# A nanobody against the tryptophan synthase alpha chain

The surface covered by this nanobody is built mainly from loops and strands, with a few helices around them, and it mixes hydrophobic side chains with charged ones, many of them acidic. It belongs to the tryptophan synthase alpha chain from Bacillales. Structures and outcomes alike came from computing and comparing interfaces, and none was measured.

Target sequence: MNRIEQTFSILQSNNKKAFIPYILAGDGGLNSLVDRLSILERFGASAIEVGVPFSDPVADGPTIQQAGLRALQNGTTLKGIIAELEKAREIISIPILLMTYLNPIYSYGIDKFVHDIRSAGVDGCIIPDLPIEEEEIITPQLEEAQIELIRLVTLTTPLERVKTISSKGRGFLYTVTVKGITGVRNEYDAKLQQFLKTVKEISPIPVMAGFGISTKEQMAELTEYCDGVIVGSKIVDLFAQNGLSEMEELMSSFKQETKLV

Starting nanobody: QVQLVESGGGLVQAGDSLRLSCAASGLTLSRFTLGWFRQAPGREREFVASISWGGGTTYGTDSVKGRFAISRDNAKNTMYLQMNSLKPEDTAVYYCAAERFGPSLELTIYWGQGTQVTVSS

Predicted structure:
């Protein structure tokens, strides 16, 4: 039983919801990564998503884009990130999820990448540009290393495809925000709640809501329809502003005894 | 400025074929998952077909599968939907879309303006 499955098993047995913060590795310098992971665990994170810097300006909002620029200016590399995660595993007991695009993995070498993240104690991968049809590029290696591939769905994912994706899924199912730029009016509140309810009824694995969540009230509302929340931009912004007290308060309702065994 | 522009729609008879095109400007489609959606009057937008950057395809319903074929031409920065054996139930506004996740795991979707396909019996 890996750390991800163990974490959700404990949360479900206690009727609790998960909080998964996202941070971008190298934002604030790579030498701050272990400290930031430790802070998030102490504040009640159920697992932590660690992003690899990427500078595609058409794909990100301003908060994450600026964090990526700061990380790249600090000279952050995937090899360096993995080395810091190995150090972090000596003091961090909760699951660590690495989020990266395919190109950095290819540059690293797929077999070497999977071996090194396993050795560093990474429990799962999120690879946003890897659709279900192309998963075999890396799934044999991930499965052999017992690293979970976290799969994604959105409001635009057809229900039949949600069924297919969730039935193959391990760990949890990541429901992500849709950001339309042209030609489509966005209506989030009612459609999002209905989508989460439907996905939760279909999915055999925990369902996480990954949206631009910034308040405890939003989290309480969304967790009525899913198993937890993933919070990115607000956490990134709070670290940049040294807003640790606000961060602790934001996360306070998710704090629990986190001994996994 | 990102634009997706559909063309090739129109009025046809049942049994006819149409080929829809969607040309992009302001972005390079090669790294996107591309898709076609349709919306009939009074109905919600429904998924028709998608094609990944690696060429893998997915179709929305069995009635579309086998009759419709999605394709992409990265050199022309264009995607296509070949629609064969058209039925009146295929009447809808057809939208192309291009989607990609950013590092923050926010899905960015660019939508076309839509092209009308009308199939008369």
């Amino acid at each position: 039983m890996n750390r991800i499955e163990q974490t959700f098993s404990i949360l479900q047995s206690n009727n609790k919801k998960a909080f998964i913060p996202y941070i971008l590795a190298g934002d604030g310098g790579l030498n701050s990564l272990v400290d930031r992971l430790s802070i998030l665990e102490r504040f009640g994170a159920s697992a932590i998503e660690v992003g690899v810097p990427f500078s595609d300006p058409v794909a990100d909002g301003p908060t994450i884009q600026q964090a990526g620029l700061r990380a790249l200016q600090n000279g952050t590399t995937l090899k360096g990130i993995i080395a810091e995660l190995e150090k972090a595993r000596e003091i961090i007991s909760i699951p660590i999820l690495l989020m990266t695009y395919l190109n950095p993995i290819y540059s690293y070498g797929i077999d070497k990448f999977v071996h090194d993240i396993r050795s560093a104690g990474v429990d799962g991968c999120i690879i946003p540009d890897l659709p279900i049809e192309e998963e075999e590029i890396i799934t044999p290696q991930l499965e052999e290393a017992q690293i979970e591939l976290i799969r994604l769905v959105t409001l635009t994912t057809p229900l039949e495809r949600v069924k297919t994706i969730s039935s193959k899924g391990r760990g949890f199912l990541y429901t992500v925000t849709v950001k339309g730029i042209t030609g489509v009016r966005n209506e989030y509140d009612a459609k999002l709640q209905q989508f989460l309810k439907t996905v939760k009824e279909i999915s055999p694995i925990p369902v996480m809501a990954g949206f631009g969540i910034s308040t405890k009230e939003q989290m309480a509302e969304l967790t009525e329809y899913c198993d937890g929340v993933i919070v990115g931009s607000k956490i990134v912004d709070l670290f940049a502003q040294n807003g640790l007290s606000e961060m602790e308060e934001l996360m306070s309702s998710f704090k629990q005894e986190t001994k996994l065994v | 400025q990102v634009q997706l522009v559909e063309s090739g729609g129109g009025l046809v008879q049942a049994g006819d074929s149409l080929r829809l095109s969607c040309a992009a400007s302001g972005l390079t489609l090669s790294r996107f998952t591309l898709g076609w959606f349709r919306q009939a009057p009074g109905r919600e937008r429904e998924f028709v077909a998608s094609i990944s950057w690696g060429g893998g395809t997915t179709y929305g319903t069995d009635s579309v599968k086998g009759r419709f074929a999605i394709s992409r031409d990265n050199a022309k920065n264009t995607m296509y939907l070949q629609m064969n054996s058209l039925k009146p139930e295929d009447t809808a506004v057809y939208y192309c879309a291009a989607e990609r996740f950013g590092p923050s795991l926010e899905l960015t979707i660019y939508w076309g303006q839509g092209t009308q396909v009308t199939v008369s019996s």

Residues are numbered sequentially along each chain, not by an antibody scheme. Every mutation was in the binder and was made on the reference, the best design up to that point.

## 1. Y110I

The binder was altered by Y110I in CDR3. The starting design had no reliable pose, so the tyrosine had no assignable partners. The predicted grip stayed as it was. The variant's placement was just as uncertain, and the start remained the reference.

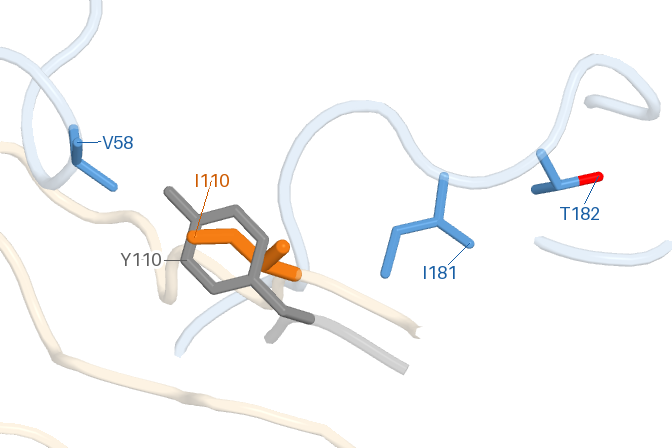
Y110I near target V58, I181 and T182, with the old side chain gray, the new one orange and target residues blue. Throughout, dashed lines are the polar contacts of just the one model drawn; the text goes by what most predictions agree on, which may be fewer bonds.

## 2. R100Y/I109L

These mutations replaced two more CDR3 residues whose contacts were unknown. Grafting them onto the reference left the modelled grip unchanged. There was still no trustworthy pose to interpret, and neither was kept.

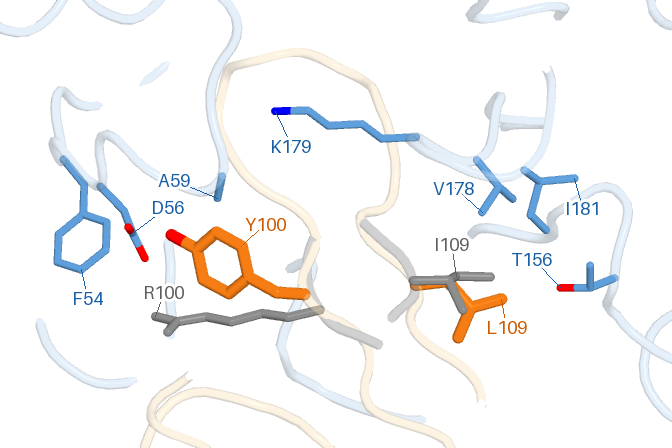
R100Y/I109L with target residues including D56, A59, V178 and K179.

## 3. P103S

P103S removed a proline from the still unplaced CDR3. Relative to the reference, it made the predicted interaction stronger, and it was carried forward.

A pose now emerged, with the backbone of S103 hydrogen-bonded to target Y101. Proline restricts the main chain and has no amide hydrogen, so serine probably let the loop adopt a shape that fitted.

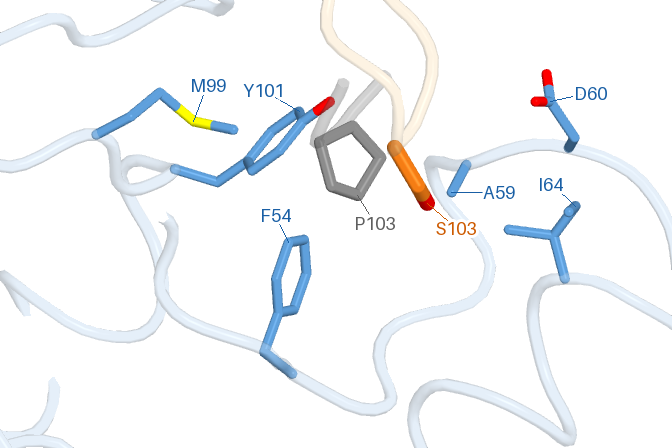
P103S with target D60, I64, M99 and Y101.

## 4. T58V/G102E

In CDR2, T58 had hydrogen-bonded to target E133 and R161, while in CDR3 the backbone of G102 had bonded to target Y101. T58V/G102E rendered the binder no more or less sticky in the prediction, and was dropped.

V58 merely rested against target E133, E102 lay on target A59, and binder E106 left target T177. New packing may have offset the lost hydrogen bonds.

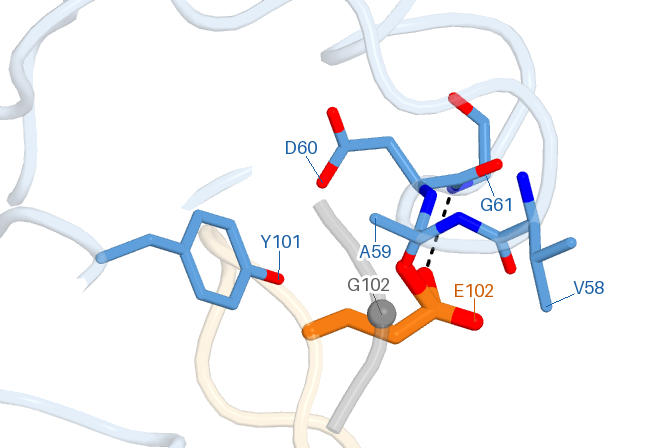
G102E with target A59, D60, G61 and Y101.

## 5. G55R

G55R altered a CDR2 glycine that had only grazed target E134. The predicted grip tightened greatly, and this variant became the reference.

R55 lay against E134, and the interface shifted around it. Binder F37 reached target T156 and binder T57 reached E133. Binder W53 gave up target L102, P131 and a bond to the D129 backbone, leaning on D129 instead. A long, positive side chain plausibly suited this acidic patch, although no salt bridge appeared.

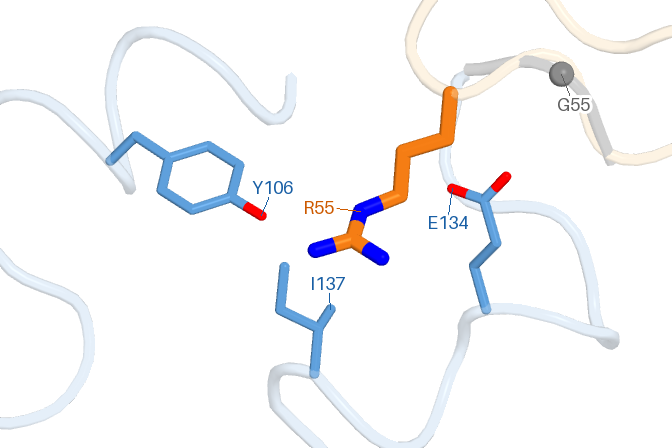
G55R with target Y106, E134 and I137, the old binder laid onto the new pose.

## 6. Y59W/G102L

Y59 in CDR2 had rested on target R161, and G102 now brushed target A59, D60, M99 and Y101. Grafting on Y59W/G102L loosened the modelled grip greatly, so the pair was discarded.

W59 spread over target P158, E160 and R161, and L102 pressed on A59 and D60. Elsewhere, binder T57, S104 and L105 lost their packing on target E134, Y22 and P128, respectively. The added bulk seems to have unseated both loops, though neither mutation could be blamed alone.

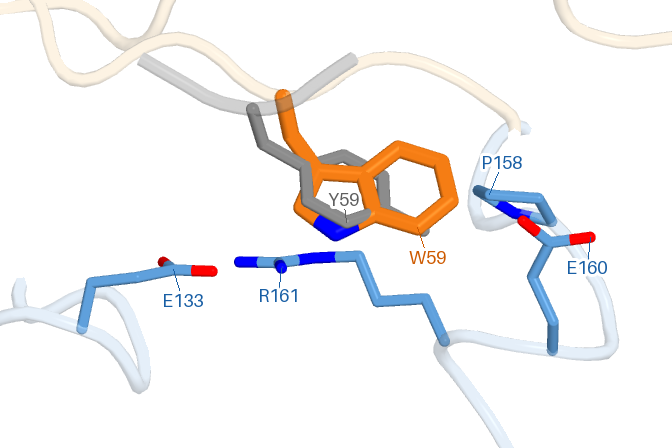
Y59W with target E133, P158, E160 and R161.

## 7. R31N

R31 in CDR1 had formed a salt bridge with target D56. Relative to the reference, R31N made the predicted interaction neither stronger nor weaker, and it was not retained.

The asparagine found no stable partner, and binder E106 slipped off target F211. Apparently neither contact contributed much.

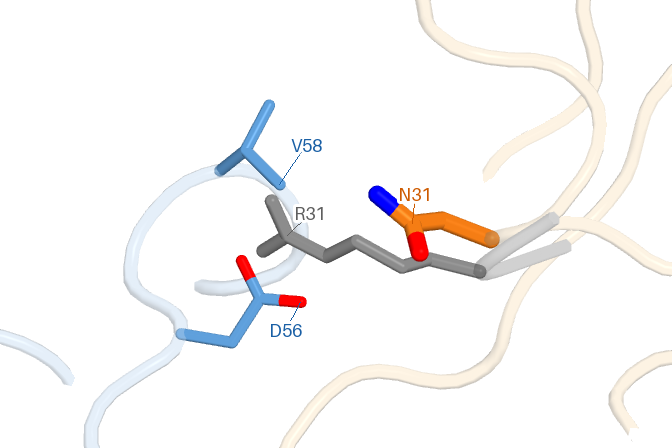
R31N with target D56 and V58.

## 8. T57V/E106D

T57 in CDR2 had touched target E133 and E134, hydrogen-bonding to the latter, and E106 in CDR3 had lain against target K179 and F211. T57V/E106D rendered the binder less sticky in the model and was set aside.

Valine kept the packing but lacked the hydroxyl for the bond, and the shorter D106 reached only K179. Since the F211 contact had already been lost once without cost, the missing bond was the likelier cause, but the mutations were not separated.

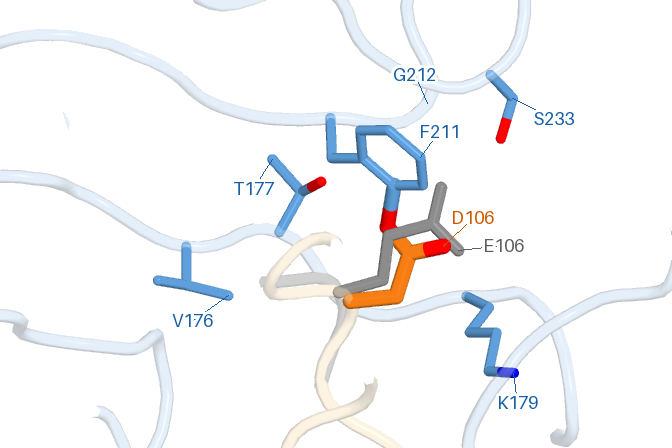
E106D with target T177, K179 and F211.

## 9. S103F

The binder was altered by S103F. In the current reference, the serine hydrogen-bonded to target D60, and its backbone bonded to both Y22 and D60. The predicted grip loosened, and serine stayed.

The ring reached target L24, P53, F54, M99, T100 and Y101, and binder F32 gained target V58. However, only the backbone bond to D60 survived, and binder S104 left Y22. A small polar residue probably seated the loop better than a large one touching more of the target.

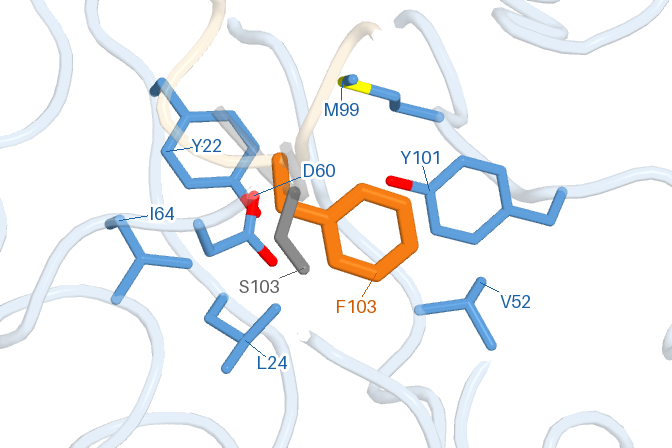
S103F with target Y22, L24, D60, M99 and Y101.

## 10. R55K

R55 had lain against target E134. Grafting R55K onto the reference left the computed grip unchanged, and arginine was retained.

Lysine sat on E134 too, although binder E106 lost touch with target K179. This suggested that length and positive charge mattered more than arginine's particular head group.

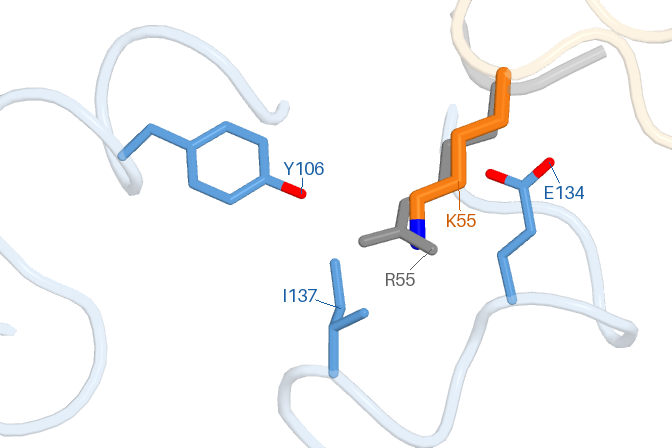
R55K with target Y106, E134 and I137.

## 11. R55N/G102N

This variant replaced R55, on target E134, and G102, lightly touching target A59, D60, M99 and Y101. Relative to the reference, the predicted interaction was weaker, and neither asparagine was kept.

N55 still touched E134 and added a backbone bond to it. N102 bonded to the A59 backbone and lay against A59 and D60, while binder S104 and E106 left target Y22 and F211. Lost charge at 55, crowding at 102, or both could have outweighed the new bonds.

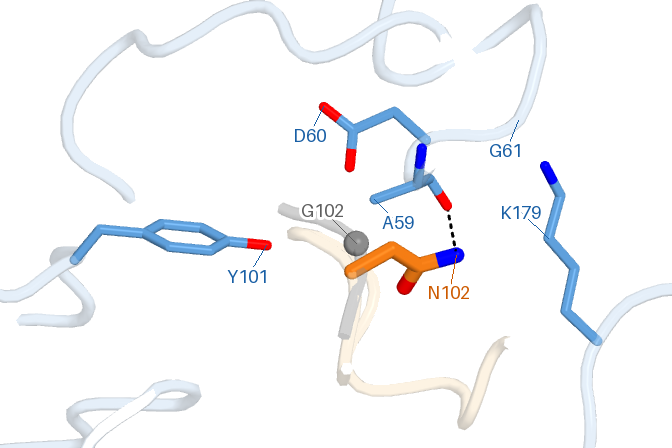
G102N with target A59, D60, G61 and Y101.

## 12. G102R

Here the same glycine, with its slight contacts around target D60 and Y101, was changed alone. G102R rendered the binder less sticky in the prediction and was dropped.

R102 rested on target A59 and D60 and bonded to the D60 backbone and to Y101, while binder I109 gained a main-chain bond with target K179. But binder S104 left target Y22, and binder L105 lost P128 and L152. A side chain at 102 probably displaced the residues after it. Glutamate had been tolerated, but alongside T58V and before G55R shifted the pose.

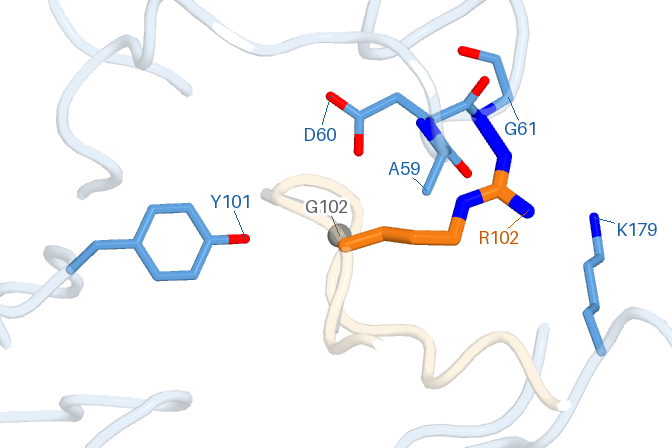
G102R with target A59, D60, Y101 and K179.

## 13. R31K/S52N

The binder was altered at R31, the partner of target D56, and at S52 in CDR2, which touched target P131 and hydrogen-bonded to E134. With R31K/S52N the predicted grip stayed as it was, and so did the reference.

K31 had no lasting contact, N52 kept only P131, and binder L105 lost target L152. The salt bridge again looked dispensable, but the contacts did not explain why the other losses cost nothing.

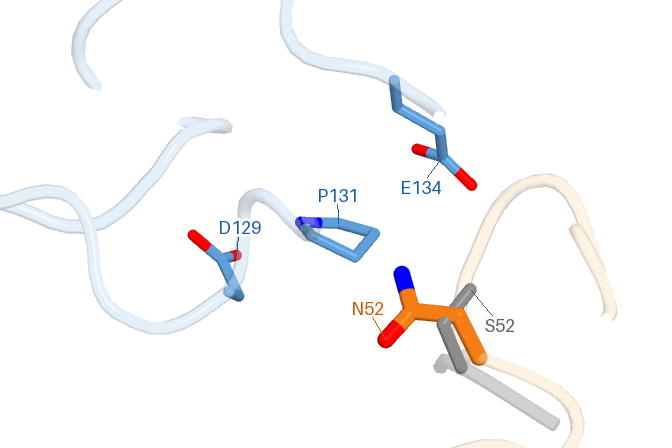
S52N with target D129, P131 and E134.

## 14. G54F/Y110D

Neither G54 in CDR2 nor Y110 in CDR3 had held a consistent contact. Grafting on G54F/Y110D improved the modelled grip, and both were carried forward.

Binder F54 settled against target L102, Y106, E134 and I137, whereas D110 remained unengaged. Binder W53 recovered target L102 and its bond to the D129 backbone, and R55 added a backbone bond to E134. Binder R100, F101 and S104 lost their contacts with target D56, T154 and Y22, respectively. Covering a largely hydrophobic patch with the ring was the likely gain, although G54F was not tried alone.

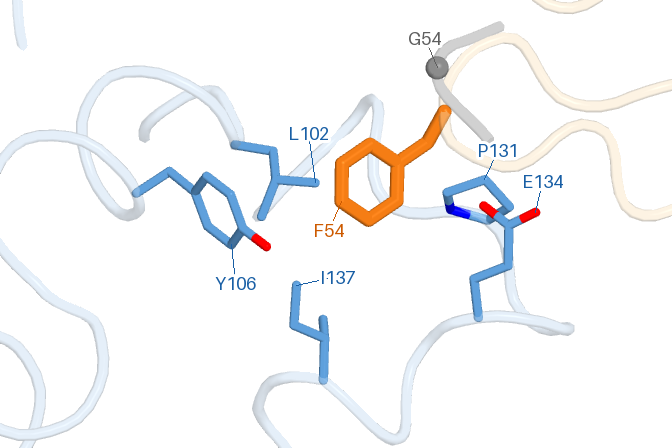
G54F with target L102, Y106, E134 and I137.

## 15. W53R/S104A

W53 had leaned on target L102 and D129 and bonded to the D129 backbone, while S104 only skimmed target Y22. Relative to the reference, W53R/S104A made the predicted interaction stronger, and the variant took its place.

R53 formed a salt bridge with D129, and A104 nestled against target Y22 and I64. Binder R55 gained target I137, while binder F54 left E134 and I109 left T156. Both new residues suited their neighbours, a cation beside a carboxylate and a methyl in a nonpolar spot, so either could have been responsible.

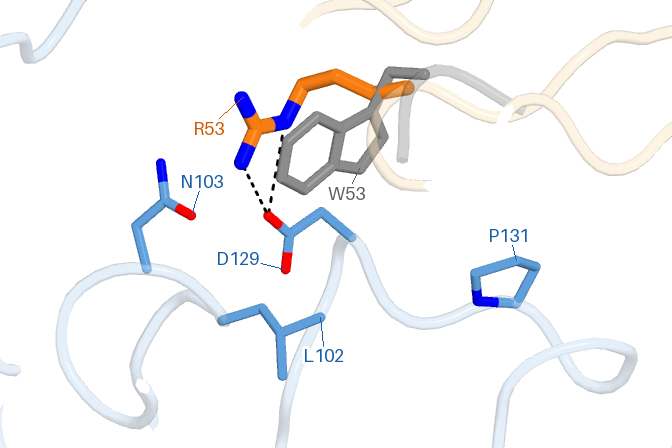
W53R with target L102, N103, D129 and P131.

## 16. F101Y

Binder F101 in CDR3 had sat among target Y101, P128, L152 and V176, with its backbone bonded to target Y101. F101Y rendered the binder no more or less sticky in the model and was not adopted.

The tyrosine kept that bond and its packing on target Y101 and P128 but lost L152 and V176, while binder R100 gained target V58. The extra hydroxyl seemed to be accommodated without adding anything.

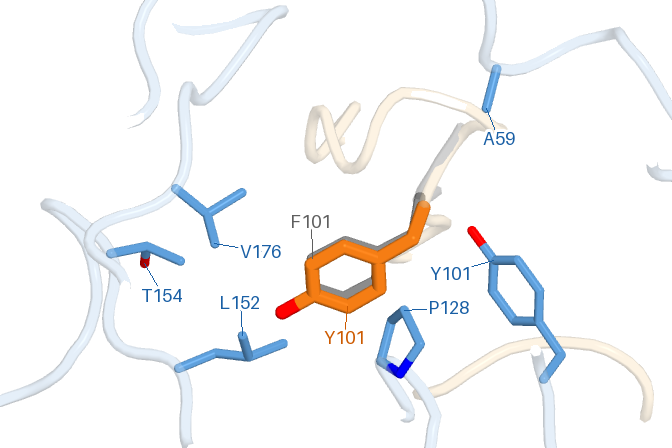
F101Y with target Y101, P128, L152 and V176.

## 17. F101Y/D110Y

The binder was altered by F101Y again, in the same hydrophobic cluster, together with D110Y at a position that lacked a partner. The predicted grip stayed as it was, and the reference stood.

The tyrosine at binder 101 kept its backbone bond and touched target P128, L152 and V176. Y110 bonded to the backbone of target V58 and lay on I181. Binder R100 regained its salt bridge with D56 and S103 bonded to target Y101, while L105 lost V176. Restoring Y110 at no cost suggested that G54F had supplied the gain in variant 14.

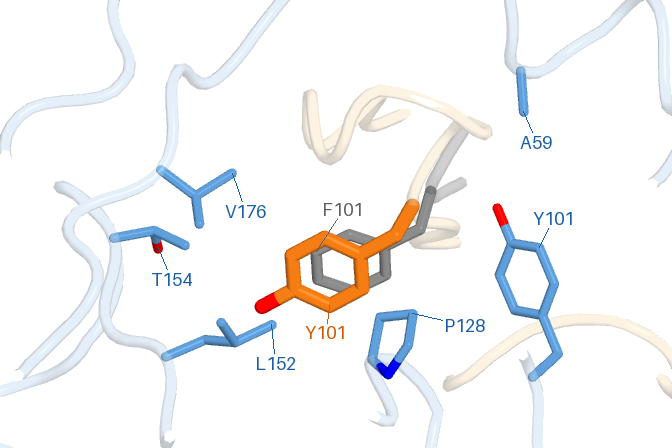
F101Y with target A59, Y101, P128, L152 and V176.

## The final design

The best design was variant 15, carrying W53R/G54F/G55R/P103S/S104A/Y110D. It had a confidently modelled interface and was predicted to bind far better than the start.

Final nanobody: QVQLVESGGGLVQAGDSLRLSCAASGLTLSRFTLGWFRQAPGREREFVASISRFRGTTYGTDSVKGRFAISRDNAKNTMYLQMNSLKPEDTAVYYCAAERFGSALELTIDWGQGTQVTVSS

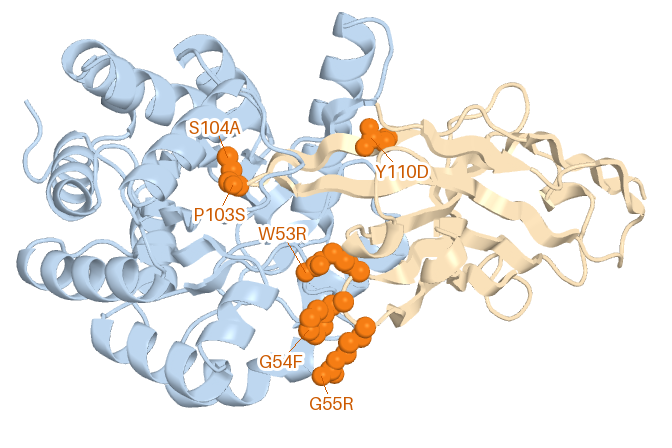
The whole final complex, with the target pale blue, the binder pale orange and side chains that differ from the start as orange spheres.

## What this target wants from a binder

In CDR2, the predictions favored a long, positive side chain at 55 beside target E134, and an aromatic ring at 54 over target L102, Y106 and I137. Arginine at 53 for target D129 and a hydroxyl at 57 for E134 also appeared helpful, though each was tested only in a double mutant.

In CDR3, they favored small residues: glycine at 102, serine at 103 for target D60 and Y22, and probably alanine at 104 against target Y22 and I64. On either side, binder F101 and L105 covered the hydrophobic surface around target P128, L152 and V176, with tyrosine serving equally at 101. Binder L107 and I109 paired their backbones with the target's T177 to K179 segment, and binder E106 formed a salt bridge with K179. Positions 31 and 110 mattered little.

The predictions argued against proline or a large ring at 103, against bulk at 102 once the pose had settled, and against combining that bulk with tryptophan at 59. Extra contacts did not pay when they appeared to unseat the rest of the loop.